Researcher: What is the target?

Modeller: It is an exonuclease domain-containing protein from Treponema, possibly just one domain of it. The site is a largely helical, hydrophobic surface with exposed strand backbone and polar edges.

Researcher: Here are the sequences.

Target: MHHISYDDVRDKPYFPEVWDTIITPFINENLELPFVAHNACFDMNVIRKCCEYYRMEKPNISYFDSLRIAQNTWPDFKVHKLTFLAEQFGIVYDAHNVLDDSLTCGKIVTLAAEKQESDNISELLKRCNLQISKL

Starting binder, a 74-residue minibinder: QYYKIKLPLFELKDRLKVLEIYIPNGKDDDNGLARVIKYDNNGNEVEEVDFYAEVDFDDDDDFDFDDDDDDDDQ

A model of the two together, with the target as the first chain:
């Protein structure tokens, strides 16, 4: 019943409003597109904890891990961290582009698809012996 | 200190569709201030909203890992 600090600080919305008006619409507008990250379980765990804390329903996210893709595509590399892969492929981080990690991750997946001769994500995952994950 | 969540939705051979979410971890003096940033298909910021998030993340080992570290590659 109590909105303890809600009425006292009205200059910004609270998380549940942003969740309902920005975050879940973004996800629901793009349900056919999987989420990708390098070590994706980290991002998924943060989302799960936020949903648990605010008692929000978990969104319908399908995801895969570009770290796992890279490990299966280039098993002879010594490591598969994002910065190492970027160096190996000459992918330059732009210090003025806040999307650098996301862009690099997408380029890595694209390069893996080229090496694995895959035309879509489902085919790439199969060739890597991986399956799409669900939040 | 805060947790950065990227929701990069991916189509092979297409540009990424990205939503970035910055959530305070509850351990810094940040007053619970969080931020979400939406990008267009060209990587330009098209929406940015500051908001309050009062999430208490326990010390979870998953949040302490450097996600770029890959010891399995011997």
């Amino acid at each position: 019943m109590h909105h303890i600090s809600y009425d006292d600080v009205r200059d910004k919305p609270y998380f549940p409003e942003v969740w309902d008006t920005i975050i879940t619409p973004f996800i629901n507008e793009n349900l056919e597109l999987p989420f990708v990250a390098h070590n994706a379980c980290f991002d998924m765990n943060v989302i799960r904890k936020c949903c648990e804390y605010y008692r929000m329903e978990k969104p319908n996210i399908s995801y895969f891990d570009s770290l796992r893709i890279a490990q299966n595509t280039w098993p002879d590399f010594k490591v598969h961290k994002l910065t190492f892969l970027a160096e190996q492929f000459g992918i330059v981080y732009d210090a003025h582009n806040v999307l650098d990690d996301s862009l690099t991750c997408g380029k890595i997946v694209t390069l893996a698809a080229e090496k694995q001769e895959s035309d879509n994500i489902s085919e790439l995952l199969k060739r890597c012996n991986l399956q799409i994950s669900k939040l | 200190q805060y947790y950065k969540i990227k929701l990069p939705l991916f189509e092979l051979k297409d540009r990424l569709k990205v939503l970035e979410i910055y959530i305070p971890n509850g351990k810094d003096d940040d007053n619970g201030l969080a931020r979400v940033i939406k990008y267009d298909n060209n990587g330009n910021e098209v929406e940015e909203v500051d908001f309050y998030a009062e999430v208490d993340f326990d010390d979870d080992d998953d949040f302490d890992f450097d996600d770029d570290d890959d010891d399995d590659d011997q």

Modeller: All structures and outcomes here are model predictions, untested by experiment. Each step is compared with the working design, the best so far.

Researcher: What about E54Q/V55K? Both binder loop residues touch target Y53 and Y54, with E54 making a backbone hydrogen bond.

Modeller: Predicted binding is reduced, so the starting design stays. The hydrogen bond disappears, K55 packs only on target Y53, and binder F57 loses target V46 and K49. The loop probably sits less snugly against the tyrosines.

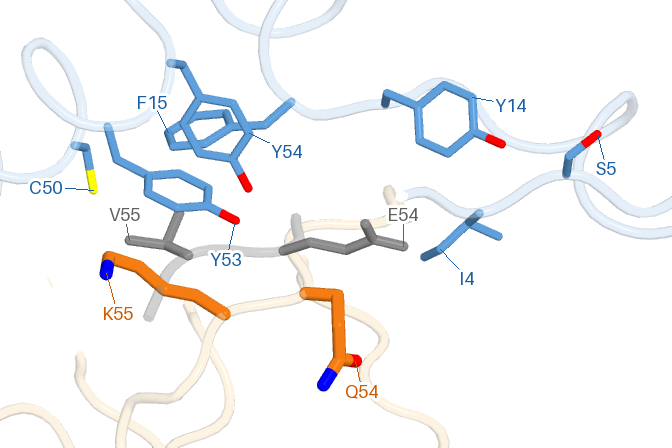
E54Q/V55K near target Y53 and Y54, with old side chains gray, new ones orange and target residues blue. In every panel, a dashed line is a polar contact in that particular model; some don't hold up in repeat predictions, and the text doesn't count them.

Researcher: And K4Y/V36L/F51L? Binder K4 grazes target F42, D43 and V98, binder V36 meets target V18 and I22, and binder F51 covers target P13 to F15 and V18.

Modeller: This is expected to be a much weaker binder and is dropped. No reliable pose emerges, so contacts cannot say which substitution is responsible.

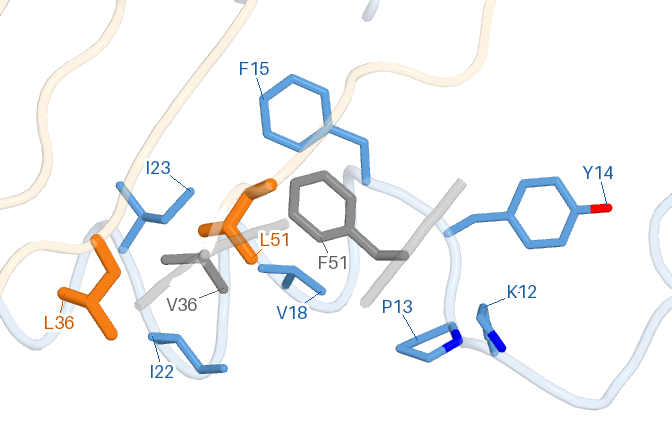
F51L and V36L overlaid on the working design's pose, near target P13, F15, V18 and I22.

Researcher: Next is K17A/V18T/E47Y. Binder K17 packs on target F26 and L33 and hydrogen-bonds to N30. Binder V18 contacts target L99, and binder E47 brushes target I22.

Modeller: Predicted binding is about unchanged, and nothing is kept. A17 retains only target F26, T18 loses target L99, and Y47 rests on target I22. Gains may offset losses.

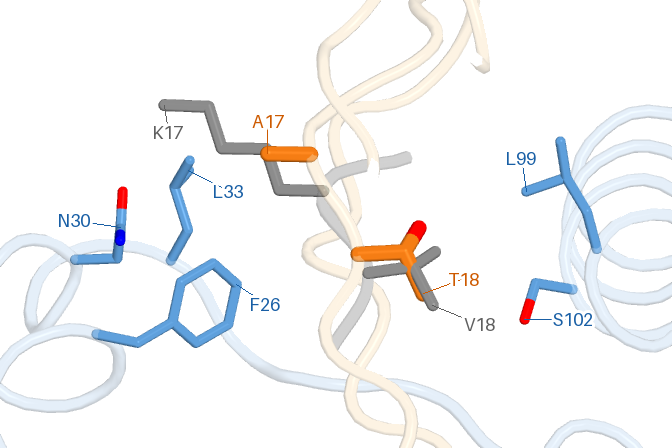
K17A and V18T near target F26, N30, L33 and L99.

Researcher: What of V18Y/I21Y/F63M? Binder V18 touches target L99, binder I21 target I23, and binder F63 target F42, N45, V46 and K49.

Modeller: The set is computed to be strongly unfavorable and is discarded. Y18 takes over target S102 and L103 from binder L16, Y21 loses target I23, and M63 loses target K49. The tyrosines may be too bulky for this strand.

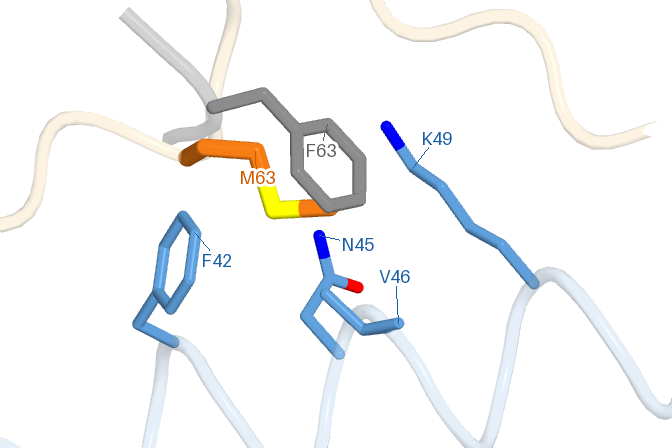
F63M beside target F42, N45, V46 and K49.

Researcher: And L16H/L19F/D73N? Binder L16 lies on target S102 and L103, and binder L19 on target I23 and F26. Binder D73 touches target V79 and hydrogen-bonds to H80.

Modeller: We expect a weaker binder, so it is set aside. F19 keeps its partners, but H16 and N73 lose theirs. Removing leucine packing or the tail's hydrogen bonds could explain it.

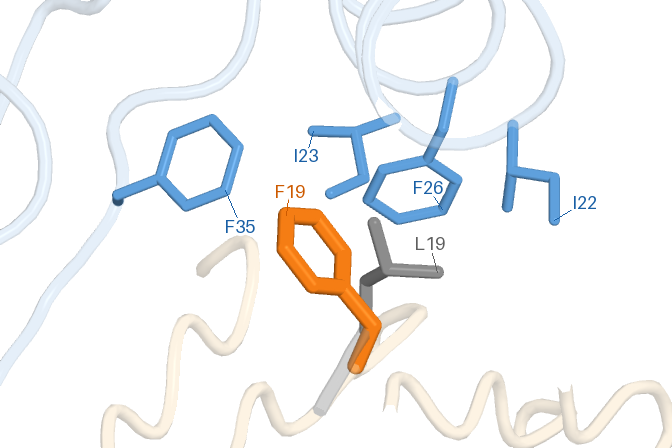
L19F among target I22, I23, F26 and F35.

Researcher: How about P8A/L9A, in the first strand? Binder P8 packs on target F35 and V36, with a backbone hydrogen bond to the latter. Binder L9 contacts target F26, N30, L33 and F35.

Modeller: Predicted binding is improved, and this becomes the working design. A8 keeps the backbone bond, while A9 keeps all but target F26. Binder L7 gains target I47, and binder K38 forms a salt bridge with target E29. Proline suits strands poorly and alanine needs little room, so the strand may settle better, though neither substitution is isolated.

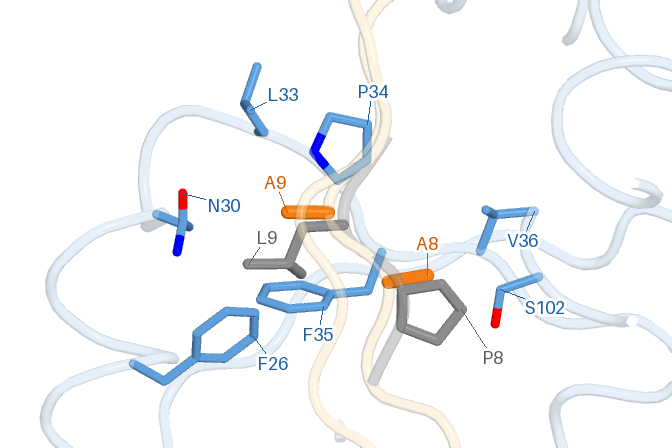
P8A/L9A beside target F26, N30 and L33 to V36.

Researcher: Then V49I/D56E/F63Y? Binder V49 contacts target I22, binder D56 skims target Y53, and binder F63 meets target F42, N45 and V46.

Modeller: The set is computed to be neutral and is not adopted. Y63 loses target V46, while the other two keep their partners, as one might expect of conservative substitutions.

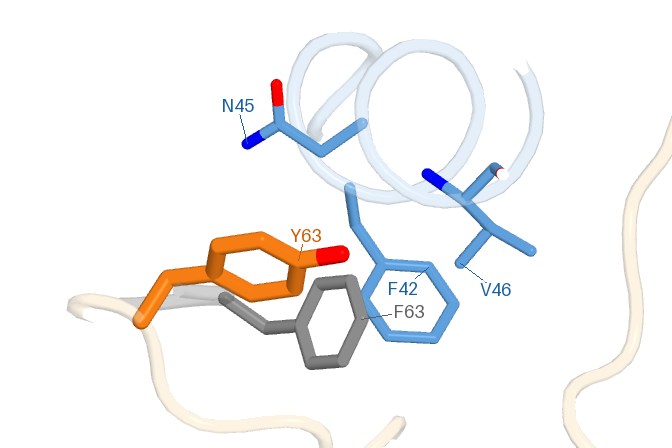
F63Y near target F42, N45 and V46.

Researcher: And V49L/D68T? Binder V49 rests on target I22, and binder D68 only grazes target K81.

Modeller: Predicted binding hardly moves, so the working design stands. L49 adds target P13, and T68 has no lasting contact. Position 49 seems to accept several aliphatic shapes.

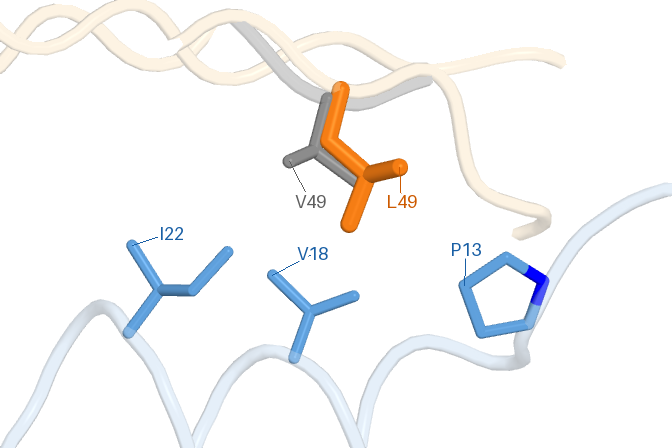
V49L near target P13, V18 and I22.

Researcher: What about K6S/R15P/D62L? Binder K6 has a backbone hydrogen bond to target D43 and a salt bridge with D101. Binder R15 has no stable partner, and binder D62 brushes target N45.

Modeller: This is expected to be a stronger binder, and all three are carried forward. S6 keeps the backbone bond and, like binder E20, now hydrogen-bonds to target S102. L62 packs on target F42, N45 and V46, a mostly nonpolar patch that plausibly prefers leucine to aspartate. P15 stays out of contact but might stiffen its loop. The credit cannot be divided.

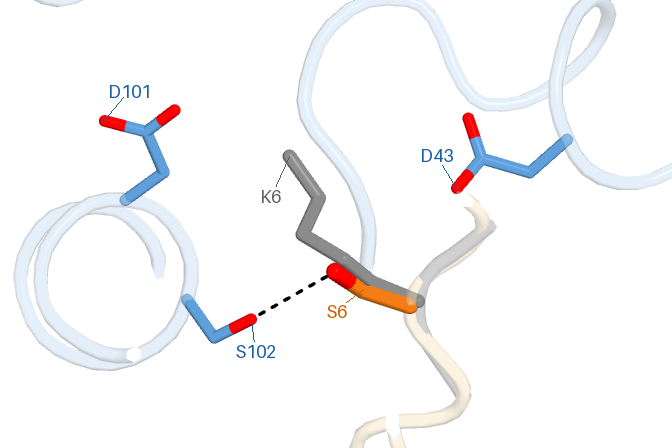
K6S beside target D43, D101 and S102.

Researcher: Now N41L/F63Y/D72Y. Of these binder residues, only F63 has a steady contact, with target F42.

Modeller: Predicted binding stays about level, and none is retained. Y63 keeps target F42, Y72 finds target N39, and L41 remains free. Extra contacts from the acidic tail seem to add little.

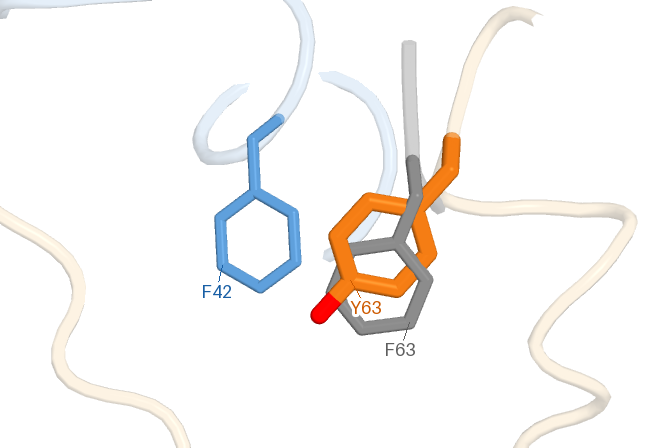
F63Y against target F42.

Researcher: And D50E/F51L/F63L? Binder D50 lies against target K12, binder F51 against target P13, F15 and V18, and binder F63 against target F42.

Modeller: These are computed to be neutral together and are left out. E50 gains a salt bridge with target K12, L51 keeps the same partners, and L63 loses target F42. An aromatic ring appears dispensable at 51 and 63, unless the salt bridge compensates.

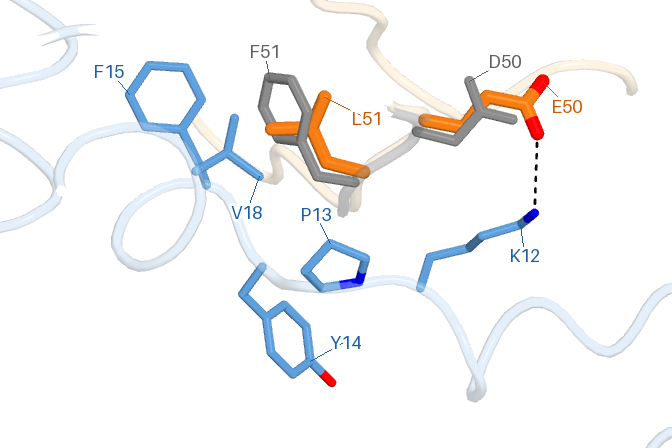
D50E and F51L near target K12, P13, F15 and V18.

Researcher: What of E47M/D64N/D68F? Binder E47 packs on target I22, and binder D64 grazes target C41. Binder D68 now touches target V79 and hydrogen-bonds to the H80 backbone.

Modeller: The expected strength is much the same, so the working design stays. M47 keeps target I22, N64 has no steady partner, and F68 merely brushes target N39. The tail's hold here probably contributes little.

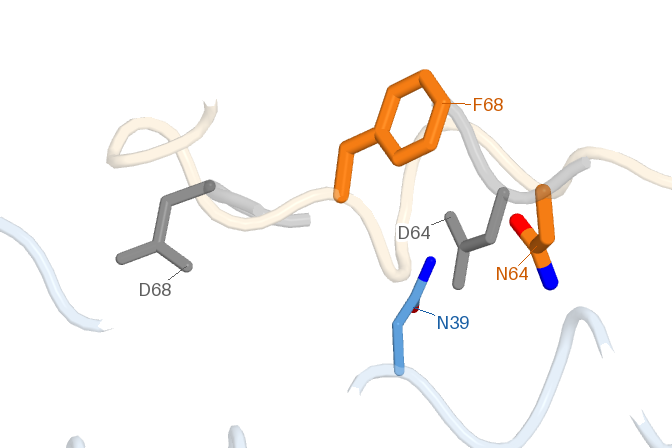
D68F and D64N near target N39, with the old binder overlaid on the new pose.

Researcher: Next, I5V/F63Y. Binder I5 contacts target F42, D43, V46 and I47, and binder F63 also meets that F42.

Modeller: Predicted binding is essentially unchanged, and the pair is not kept. V5 loses only target F42, which Y63 still touches. A smaller branched side chain apparently suffices.

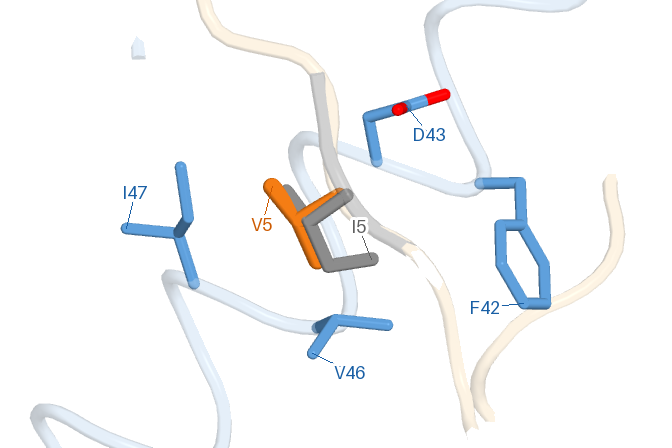
I5V among target F42, D43, V46 and I47.

Researcher: And K4R/S6G/I21L? Binder K4 now hydrogen-bonds to the target V98 backbone and forms a salt bridge with D101. Binder S6 bonds to target D43 and S102, and binder I21 packs on target I23.

Modeller: The computed effect is neutral, so nothing is carried over. R4 loses both polar links, G6 keeps only the backbone bond to target D43, and L21 holds target I23. The lost bonds may be worth little because water competes for those groups.

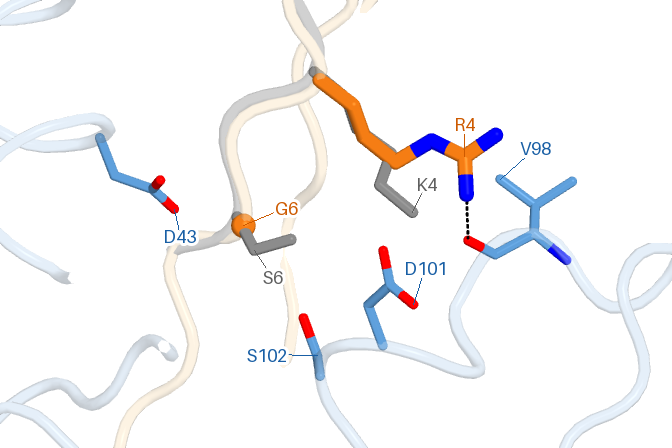
K4R and S6G near target D43, V98, D101 and S102.

Researcher: How about A9L/Y22E? Binder A9 sits on target N30, L33 and F35, while binder Y22 skims target V98.

Modeller: The pair is computed to be unfavorable and is dropped. L9 regains target F26, but binder L7 loses target I47 and binder K38 loses its salt bridge, reversing gains seen with P8A/L9A. That suggests leucine shifts the strand, although E22, which has no steady contact, could also be responsible.

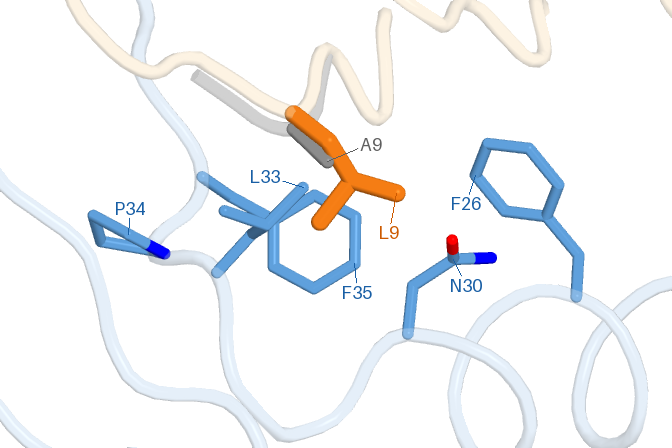
A9L near target F26, N30, L33 and F35.

Researcher: Then V36L/E54D? Binder V36 contacts target V18 and I22, and binder E54 makes backbone hydrogen bonds with target Y53 and Y54.

Modeller: Predicted binding is about the same, and neither is adopted. L36 trades target V18 for I23, while D54 keeps the backbone bonds and adds further hydrogen bonds to both tyrosines. The contacts do not explain why this brings no gain.

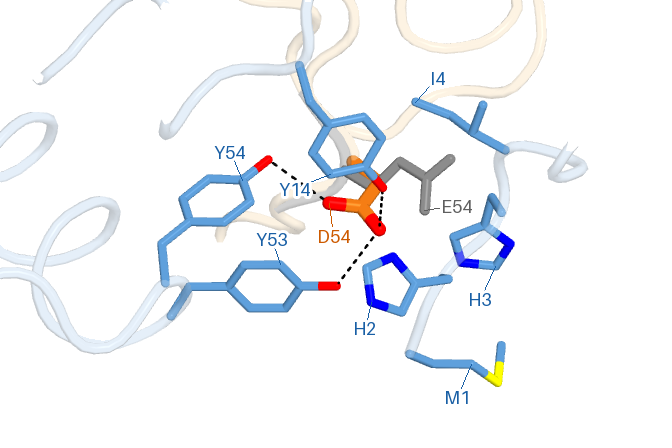
E54D near target Y14, Y53 and Y54.

Researcher: And V36L/F63Y? Binder V36 again starts on target V18 and I22, and binder F63 on target F42.

Modeller: This is expected to bind about equally, so the working design remains. L36 adds target I23, and Y63 keeps its partner. Since V36L and F51L each appear in neutral steps, K4Y is the likeliest cause of their earlier joint loss, though the background differs.

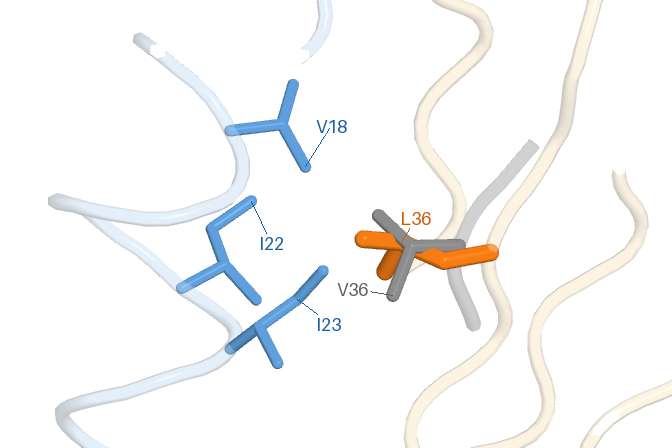
V36L beside target V18, I22 and I23.

Researcher: What about A9E/I21E? Binder A9 faces target N30, L33 and F35, and binder I21 faces target I23.

Modeller: Predicted binding is greatly reduced, and the pair is rejected. No dependable pose is found. Burying carboxylates against hydrophobic surfaces is probably costly, but either substitution could dominate.

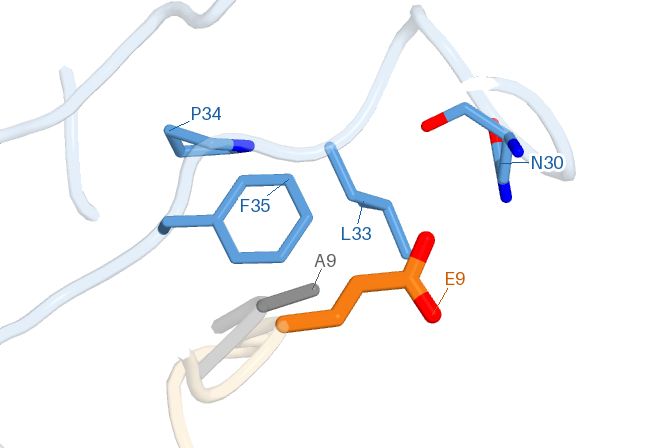
A9E near target N30, L33, P34 and F35.

Researcher: Which design is best overall?

Modeller: The one carrying K6S/P8A/L9A/R15P/D62L. It is expected to be a much stronger binder than the start, and its predicted interface is confident.

Final binder: QYYKISLAAFELKDPLKVLEIYIPNGKDDDNGLARVIKYDNNGNEVEEVDFYAEVDFDDDDLFDFDDDDDDDDQ

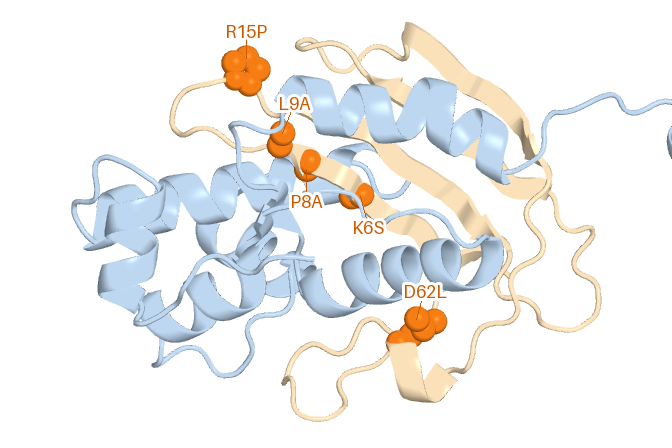
The final complex, with the target pale blue, the binder pale orange and side chains that differ from the start as orange spheres.

Researcher: So what does this target want from a binder?

Modeller: The predictions favor backbone pairing surrounded by well-fitted hydrophobic side chains. Binder A8 and F10 pair with target V36 and P34, and binder Y52 with target P13 and F15. Binder I5, L7, F10, L16, L19, I21 and F51 supply nonpolar packing, though L7 and F10 are never varied.

Small residues at binder 6, 8 and 9 and leucine at 62, against target F42 and V46, are favored, each as part of a group. Binder 5, 21, 36, 49 and 51 accept similar hydrophobic replacements, and the loop at 54 and 55 seems to suit an acid followed by valine. Extra salt bridges or tail contacts bring no clear predicted gain.

The predictions argue against acids at binder 9 and 21, tyrosines at 4, 18 and 21, and polar or charged replacements at 16 and 55, although each warning rests on combined substitutions.